Mutations of an antibody Fv modelled against ribosomal protein uS15

The starting design is an antibody Fv that rests against helices and a loop of bacterial small ribosomal subunit protein uS15. None of these binders has been made or assayed, so all structures and binding effects are computed.

Target: MSLNSADKATIVKEYQRSDKDTGSPEVQVSIITSRIKYLTEHFKEHKKDFHSRRGLQELVNKRRKLLKYLKRTNEARYQTLIQSLELRDSY

Starting design: VH: QVQLQESGPGLVKPSETLSLTCTVSGYSIGPDSYFGWIRQPPGKGLEWIGSIYPGGLKIYNPSLKTRVTISVDTSKNQFSLKLSSVTAADTAVYYCARGPIDMTGFTITVRRAFDIWGQGTMVTVSS VL: QSALTQPPSASGSPGQSVTISCTGTSSDGIRLRYVSWYQQHPGKAPKLMIYEVSKRASGVPDRFSGSKSGNTASLTVSGLQAEDEADYYCSSTDSNDRFVFGGGTKLTVL

The predicted pose of the binder on its target:
Amino acid sequence: MSLNSADKATIVKEYQRSDKDTGSPEVQVSIITSRIKYLTEHFKEHKKDFHSRRGLQELVNKRRKLLKYLKRTNEARYQTLIQSLELRDSY
Amino acid sequence: QVQLQESGPGLVKPSETLSLTCTVSGYSIGPDSYFGWIRQPPGKGLEWIGSIYPGGLKIYNPSLKTRVTISVDTSKNQFSLKLSSVTAADTAVYYCARGPIDMTGFTITVRRAFDIWGQGTMVTVSS
Amino acid sequence: QSALTQPPSASGSPGQSVTISCTGTSSDGIRLRYVSWYQQHPGKAPKLMIYEVSKRASGVPDRFSGSKSGNTASLTVSGLQAEDEADYYCSSTDSNDRFVFGGGTKLTVL
């Protein structure tokens, strides 16, 4: 039995459905910050791990986007979060 | 392999602070887990107290928020609960629990479930 | 009162199927896509059975299944066995990752 084009598209669409909710902005920022700290210390001891360096940049960018979003939508939550995580207010 | 064990006094006087520690074994506290405290009064249901995430974010049940502190000591591989100003209503079995954080590449997925629980410890608040 | 409502009891005969419901209110912001189910035998800690509506935790037999429709999640236990007699709790989160547990359902195997 073979699938026609419409059936294949439906199956691919359902398979490509993703779970994009990885937590509240605060939860995501907290976990990313922990990861950034870990990778930053890793680079002090393993300066030639280029695979992890690109990943560090992606995490920094992701955190920046989340913090900008939180600041735009709820300044009070933003201020509380950056104080709790000891981040500078530069977003 | 990962095990959680609650410890602390089983009897606490009213108005004092309930203090519990959860010791994690078979696993180092790190970026792939968050932790929670859940309690259960005798013969009643489960009540989430609060959670702590990698990076230090703490989220508390609003009904308990003013009395609750959760903290982590990574050097001892422990996390803890303090509940201040206790009354008889705080008598319960207290559980510590772990929730997984999956990391695939640099995608972080927080699983909103507690997949590992301690055995629980009974805390009685009595004069 | 919990924002997740479960019937206080359910029952079934060995070999049959039983379904336990977990209903949220639409105004509470509780996200049923993240419902998890816990089994608790007397004197024991809860055990995770189902997470994210329908995913079985490690080591959980496939006779335990979960689903949702509208504002109600369901746990179905098929091929009911005596050891399935326990309390069952649903749980989920709001948009701020605050957890809530349902009031629990005592499942009796007749």
């Amino acid at each position: 039995m073979s699938l026609n084009s419409a059936d294949k598209a439906t199956i691919v669409k359902e398979y490509q459905r993703s779970d994009k909710d990885t937590g509240s902005p605060e939860v995501q920022v907290s976990i990313i910050t922990s990861r950034i700290k870990y990778l930053t210390e890793h680079f002090k001891e393993h300066k030639k791990d280029f695979h992890s360096r690109r990943g560090l940049q992606e995490l920094v960018n992701k955190r920046r986007k989340l913090l900008k979003y939180l600041k735009r939508t709820n300044e009070a939550r933003y201020q509380t979060l950056i104080q709790s995580l000891e981040l500078r207010d530069s977003y | 392999q990962v095990q959680l064990q609650e410890s602390g006094p089983g009897l606490v006087k009213p108005s004092e602070t309930l203090s519990l520690t959860c010791t994690v074994s078979g696993y180092s506290i790190g970026p792939d887990s968050y932790f929670g405290w859940i309690r259960q009064p005798p013969g009643k249901g489960l009540e989430w107290i609060g959670s702590i995430y990698p990076g230090g974010l703490k989220i508390y049940n609003p009904s308990l928020k003013t009395r609750v502190t959760i903290s982590v000591d990574t050097s001892k591989n422990q996390f803890s609960l303090k509940l201040s100003s206790v009354t008889a209503a705080d008598t319960a079995v207290y559980y510590c629990a772990r929730g997984p954080i999956d990391m695939t590449g640099f995608t972080i997925t927080v699983r909103r479930a507690f997949d590992i629980w301690g055995q629980g410890t009974m805390v009685t608040v009595s004069s | 009162q919990s924002a997740l409502t479960q019937p206080p009891s359910a029952s079934g005969s060995p070999g049959q199927s039983v379904t336990i419901s977990c209903t949220g209110t639409s105004s509470d912001g509780i996200r049923l896509r993240y419902v998890s189910w816990y089994q608790q035998h007397p004197g024991k800690a809860p055990k995770l059975m189902i997470y994210e509506v329908s995913k079985r935790a490690s080591g959980v037999p496939d006779r335990f299944s979960g689903s949702k429709s509208g504002n109600t999640a369901s746990l179905t236990v098929s091929g009911l066995q005596a050891e399935d007699e326990a309390d069952y709790y649903c749980s989920s989160t709001d948009s701020n990752d605050r957890f809530v547990f349902g009031g629990g359902t005592k499942l009796t195997v007749l």

Binder residues are marked HC (heavy chain) or LC (light chain) and numbered sequentially along each chain; unmarked residues are the target's. From CDR-H2, HC Y53, P54 and L57 cover the helical stretch around V27 and S30. CDR-H3 lays hydrophobic side chains against I31, I32, R35 and L59. HC R112, LC R31 and LC Y34 converge on the loop residue D21, while LC D97 hydrogen-bonds to S24.

1. HC G55T, HC I108H and LC R33N together rank far worse than the starting design, with no reliable pose. HC G55 in CDR-H2 lies close to S30 and S34, where a branched side chain may not fit. Histidine also puts a polar ring where HC I108 packs against the nonpolar I31 and I32. LC R33 only grazes D19.

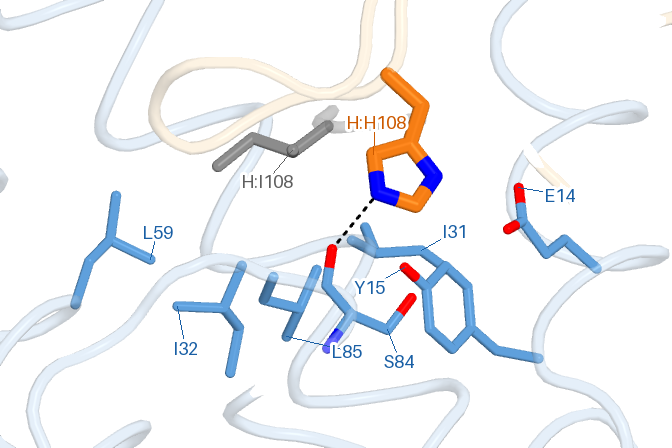
HC I108H near target Y15, I31, I32 and L59, with the old side chain gray, the new one orange and target residues blue. Each close-up shows one of several predicted models, with close polar atoms joined by dashes; some don't hold up in repeat predictions, and the text doesn't count them.

2. HC P54L, HC I101L, HC F106Y and LC D97L are strongly disfavored by the calculation, and the binder cannot be placed with confidence. In the parent, HC P54 bonds to S30 through its backbone, HC I101 touches I31, and HC F106 meets target G55 and L59. Leucine cannot reproduce the side-chain hydrogen bonding of LC D97 to S24, one of several possible costs.

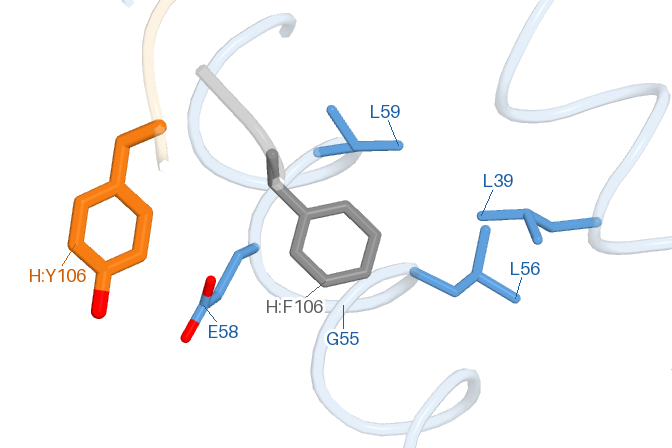
HC F106Y, laid onto the earlier design's pose, near target G55, E58 and L59.

3. HC Y53L, P54H, L57Y and R111N are predicted to be highly deleterious. HC R111 has no stable contact to lose, but the other mutations rebuild the CDR-H2 surface facing E26, V27 and S30. Larger rings at HC 54 and 57 could crowd that helix, although no dependable pose emerges to show it.

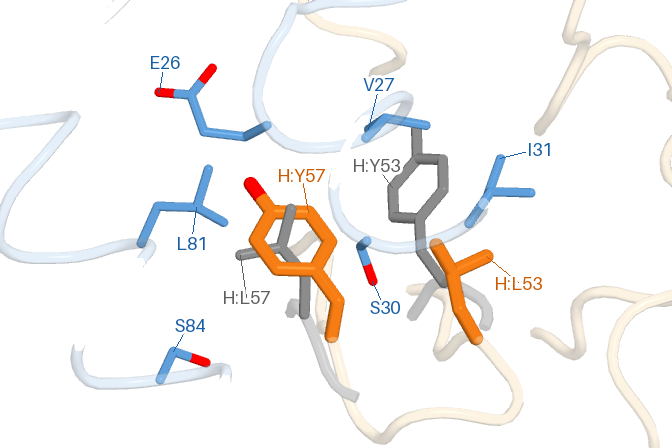
HC L57Y and HC Y53L beside target E26, V27, S30 and I31.

4. HC G55K with HC R111L is far inferior by the score, again without a trustworthy pose. Lysine adds length and charge where glycine just brushes S30, S34 and L85. Since HC R111 does not engage the target, the glycine is the likelier loss, though the arginine might support CDR-H3 itself.

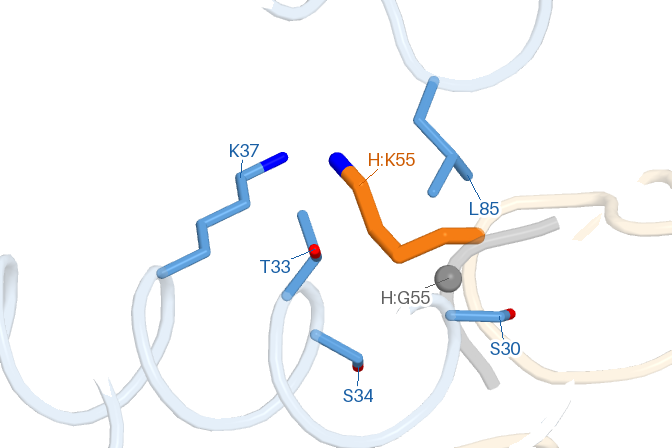
HC G55K near target S30, S34, K37 and L85.

5. HC P54Y, HC G55V and LC R33N rank much worse and leave the binding mode unresolved. Adjacent proline and glycine residues often shape a tight turn, and this pair presents a backbone hydrogen bond to S30. Replacing both plausibly distorts the turn, whereas LC R33 has only its faint contact with D19 at stake.

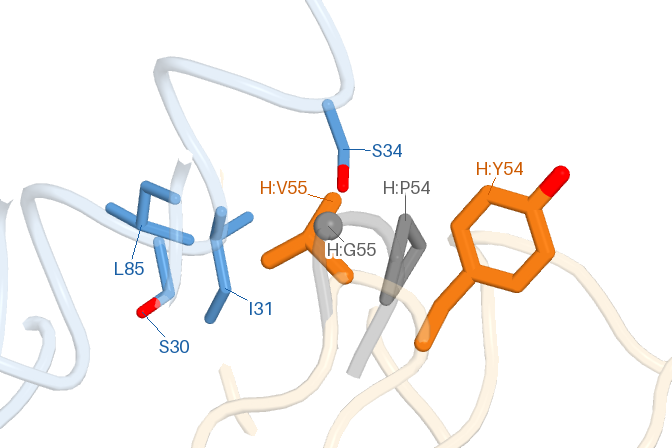
HC G55V and HC P54Y against target S30, I31, S34 and L85.

6. HC Y53F with LC N96Y is favored by the calculation and becomes the running best. Phenylalanine keeps the packing on V27, a nonpolar contact that needs no hydroxyl. In CDR-L3, asparagine barely reaches S24 and R77, whereas tyrosine packs against R77, as aromatic rings often do with arginine. HC R112 also gains contact with T22. The tyrosine offers the more visible explanation, but neither mutation is tested alone.

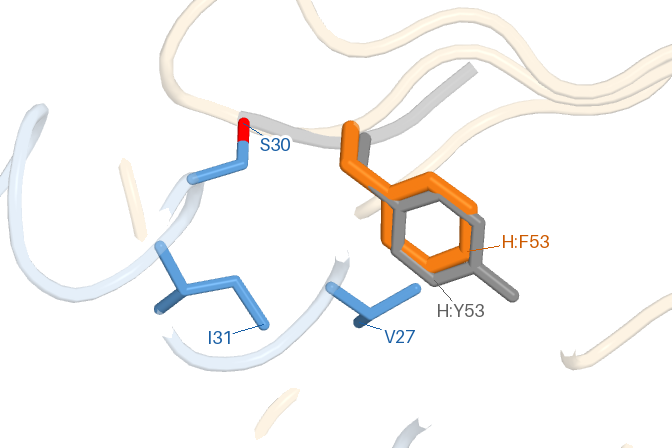
HC Y53F beside target V27, S30 and I31.

7. HC G55S, HC T109L and LC D97E rank far below the running best. Serine hydrogen-bonds to the backbone of S30 and S34, but the neighboring HC P54 and L57 lose their bonds to I31 and S30, suggesting that even a small side chain disturbs the turn. The longer LC E97 still touches V27 but misses the S24 backbone. HC L109 finds no partner, and a new salt bridge from LC R33 to D21 does not compensate.

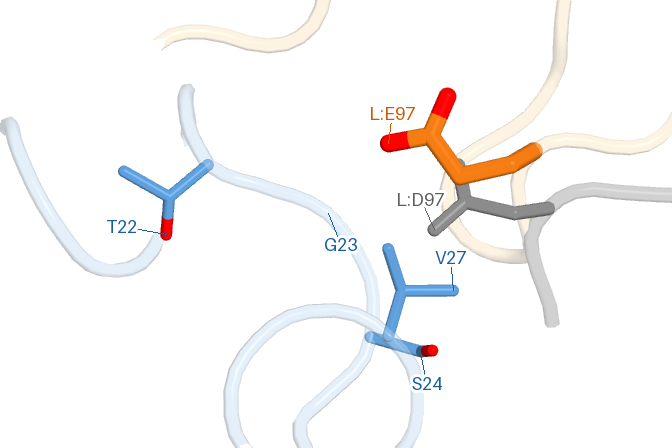
LC D97E near target T22, G23, S24 and V27.

8. HC F53G with LC D97E is predicted to be severely deleterious, and no credible pose results. Glycine removes the ring covering V27, while glutamate lengthens the acid that bonds to the S24 backbone. Both parent residues pack on V27, so this patch may be weakened from two sides.

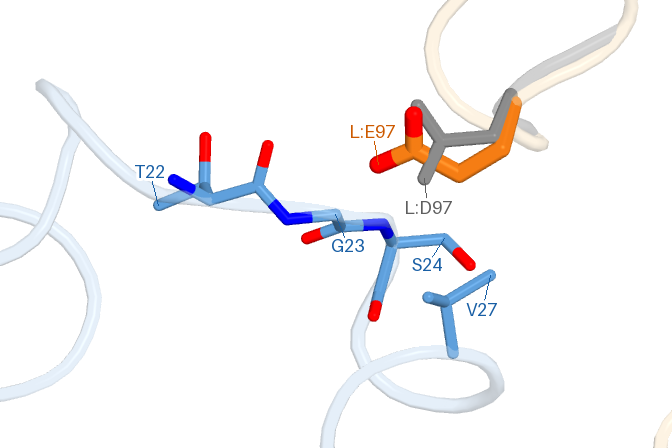
LC D97E, laid onto the earlier design's pose, near target G23, S24 and V27.

9. HC F53L, HC F106Y, LC R33Y and LC D97L are inferior by the score. HC L53 still packs on V27 and adds I31, while HC Y106 keeps target G55 but loses E58. Neither residue at LC 33 makes a steady contact. LC L97 forfeits the S24 hydrogen bond and most of the V27 packing, and HC P54 loses its bond to I31. These losses apparently outweigh new contacts elsewhere with S24 and S34.

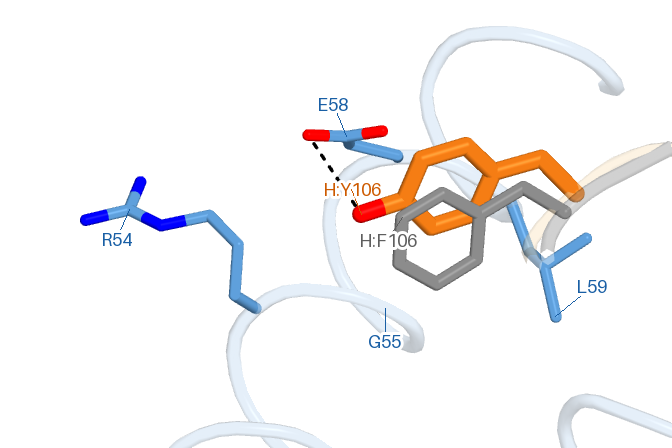
HC F106Y near target R54, G55, E58 and L59.

10. HC L57I, HC T107M, HC T109V and LC S58T are predicted to be beneficial, and this mutant becomes the running best. In CDR-H3, two threonines that scarcely touch the target give way to methionine on V12 and Y15 and valine on E14 and Y15. HC I57 trades V27 for L81 and L85, and LC T58 in CDR-L2 bonds to the S2 backbone. The pose shifts, bringing HC D102 onto I11 and drawing HC M103 off R35. Nonpolar coverage of the target's first helix is a plausible source of the gain.

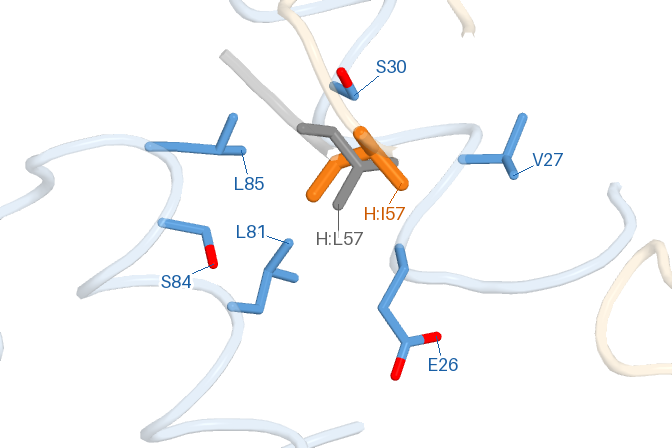
HC L57I among target E26, V27, S30, L81 and L85.

11. HC R98S, HC D102I and LC Y51W are heavily disfavored. Isoleucine packs on I11 as aspartate does, but the framework tryptophan loses the contact that LC Y51 makes with L3. The pose moves, and HC I57, I59 and T104 lose E26, V27 and I11, respectively. HC R98 has no steady target contact, so any effect at this base of CDR-H3 is probably structural.

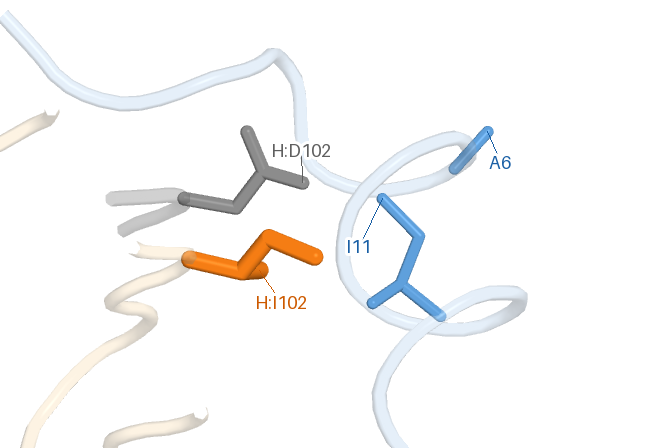
HC D102I beside target A6 and I11.

12. HC G105Q, HC V109A, HC V110S and LC Y34P rank far worse. HC Q105 lacks the glycine's backbone bond to R35, and the smaller HC A109 leaves E14 and Y15 for T22. HC 110 makes only marginal contact before and after. In CDR-L1, proline gives up both the packing and the hydrogen bond of LC Y34 with D21. The binder shifts, probably because several supports go at once.

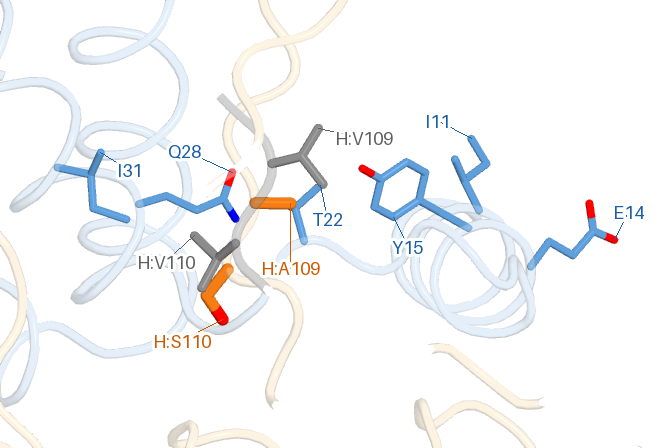
HC V109A and HC V110S near target E14, Y15, T22, Q28 and I31.

13. HC F106R with LC Y96A is markedly inferior by the score. Arginine forms a salt bridge with E58 but abandons the phenylalanine's packing on target Y15, G55 and L59. Alanine is too short to reach R77. The pose shifts, and CDR-H3 loses contact with K8 and I11. One ion pair seems a poor exchange for these aromatic contacts.

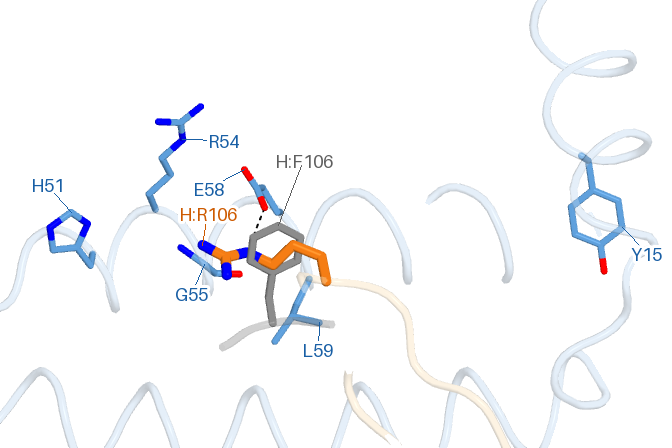
HC F106R near target Y15, G55, E58 and L59.

14. LC R31N with LC R33N is predicted to be roughly neutral, leaving the running best unchanged. LC 31 is peripheral with either side chain. LC N33 loses the arginine's packing and salt bridge with D21, and HC V109 loses E14. The salt bridge therefore appears dispensable in this background, perhaps because water competes for both charges.

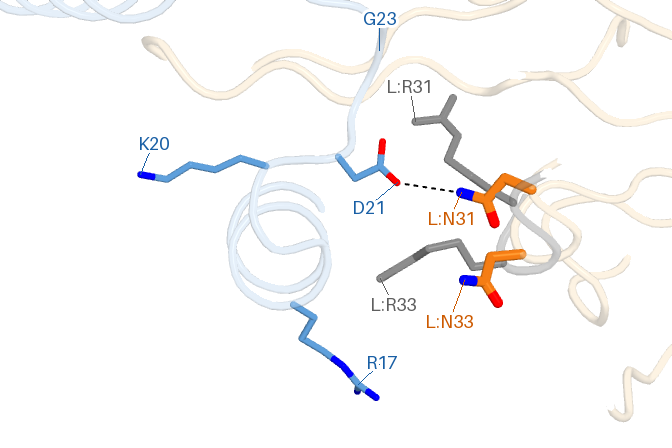
LC R33N and LC R31N near target R17, K20, D21 and G23.

15. HC F53N, G55A, D102V and D115E are sharply disfavored and yield no reliable pose. Asparagine puts a polar amide where a ring covers V27, and alanine adds a methyl group to the CDR-H2 turn. The replaced CDR-H3 aspartates pack on I11 and L3. The result agrees with earlier losses at HC 55 but does not isolate that position.

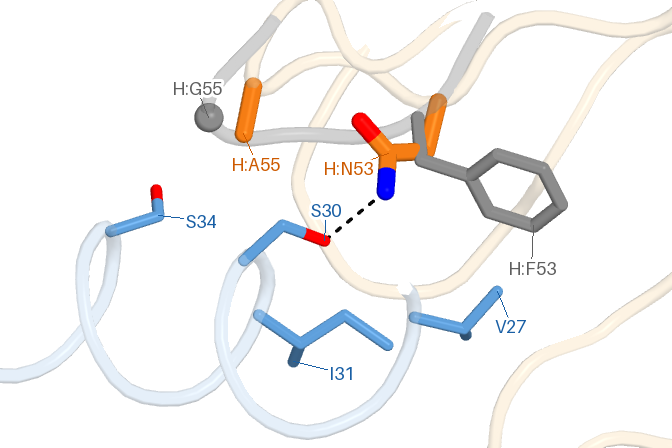
HC G55A and HC F53N beside target V27, S30, I31 and S34.

16. HC F106V, LC Y34P and LC E52V rank worse. In a shifted pose, HC V106 keeps E58 and L59 and adds packing and a backbone bond with K62, but loses target Y15 and G55. Proline again lets go of D21. LC V52 removes an acid that sits near the like-charged E14, yet any relief is apparently outweighed as contacts with K8, I11 and E26 also disappear.

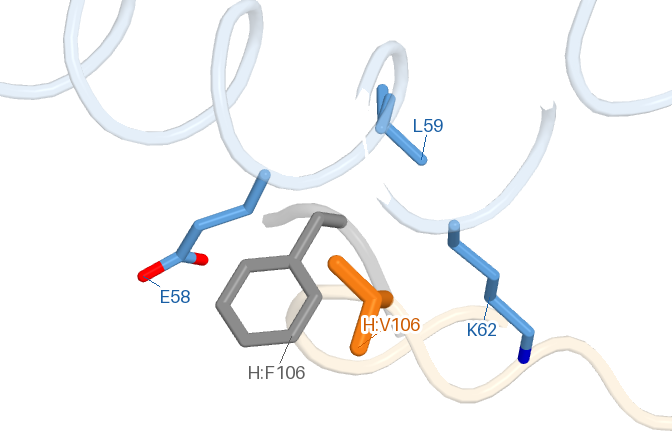
HC F106V, with the old binder laid onto the new pose, near target E58, L59 and K62.

17. HC I57L, HC R112Q and LC Y34H are superior by the score and give a new running best. The restored leucine returns to V27 from L81 and L85, keeping its backbone bond to S30. Histidine, a ring that can donate a hydrogen bond, preserves both of the tyrosine's interactions with D21. HC Q112 loses the bond to the T22 backbone, but HC I108 gains packing and a backbone bond with Q28, and HC F106 moves from E58 to K62. This reseating of CDR-H3 may help, although the contacts do not single out a cause.

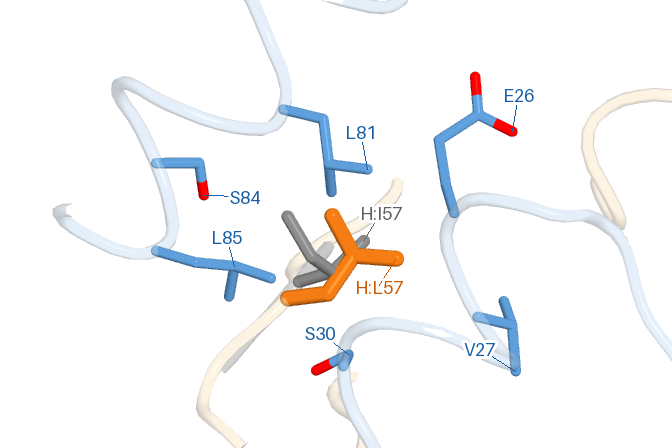
HC I57L among target E26, V27, S30, L81 and L85.

Mutant 17 is the best design overall, ranking far better than the start with a confidently predicted interface. It carries HC Y53F, T107M, T109V and R112Q, together with LC Y34H, S58T and N96Y.

Final design: VH: QVQLQESGPGLVKPSETLSLTCTVSGYSIGPDSYFGWIRQPPGKGLEWIGSIFPGGLKIYNPSLKTRVTISVDTSKNQFSLKLSSVTAADTAVYYCARGPIDMTGFMIVVRQAFDIWGQGTMVTVSS VL: QSALTQPPSASGSPGQSVTISCTGTSSDGIRLRHVSWYQQHPGKAPKLMIYEVSKRATGVPDRFSGSKSGNTASLTVSGLQAEDEADYYCSSTDSYDRFVFGGGTKLTVL

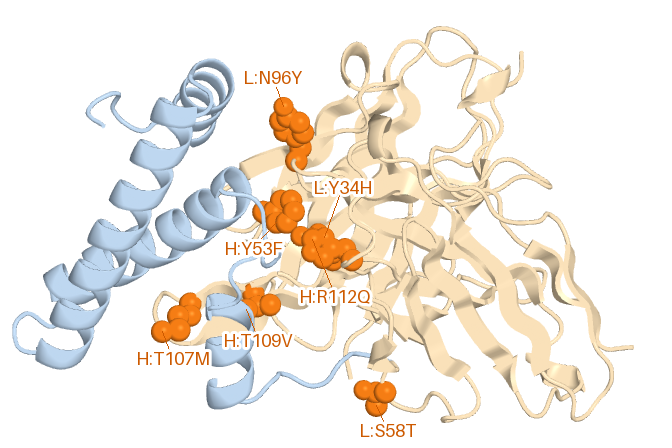
The final complex, with the target pale blue, the binder pale orange and side chains that differ from the start as orange spheres.

Because mutations are always combined, the preferences of uS15 are inferred from recurring patterns. The predictions favor nonpolar coverage of the helix bearing V27, I31 and I32, supplied by HC F53, L57, I101 and I108, along with backbone hydrogen bonds to Q28, S30 and I31. They also favor hydrophobic side chains at HC 107 and 109 against V12 and Y15, phenylalanine at HC 106, and an aromatic ring at LC 96 against R77.

The target loop from D21 to S24 appears to need well-placed polar groups: a hydrogen-bonding ring at LC 34 for D21, and the short aspartate at LC 97 for S24. Salt bridges seem less decisive, since one is lost with little effect and others appear in inferior mutants.

The predictions argue against replacing HC P54 or G55, putting glycine or asparagine at HC 53, introducing proline at LC 34, or substituting glutamate or leucine for LC D97. New hydrogen bonds or charge pairs are not expected to help when they displace existing packing and backbone contacts.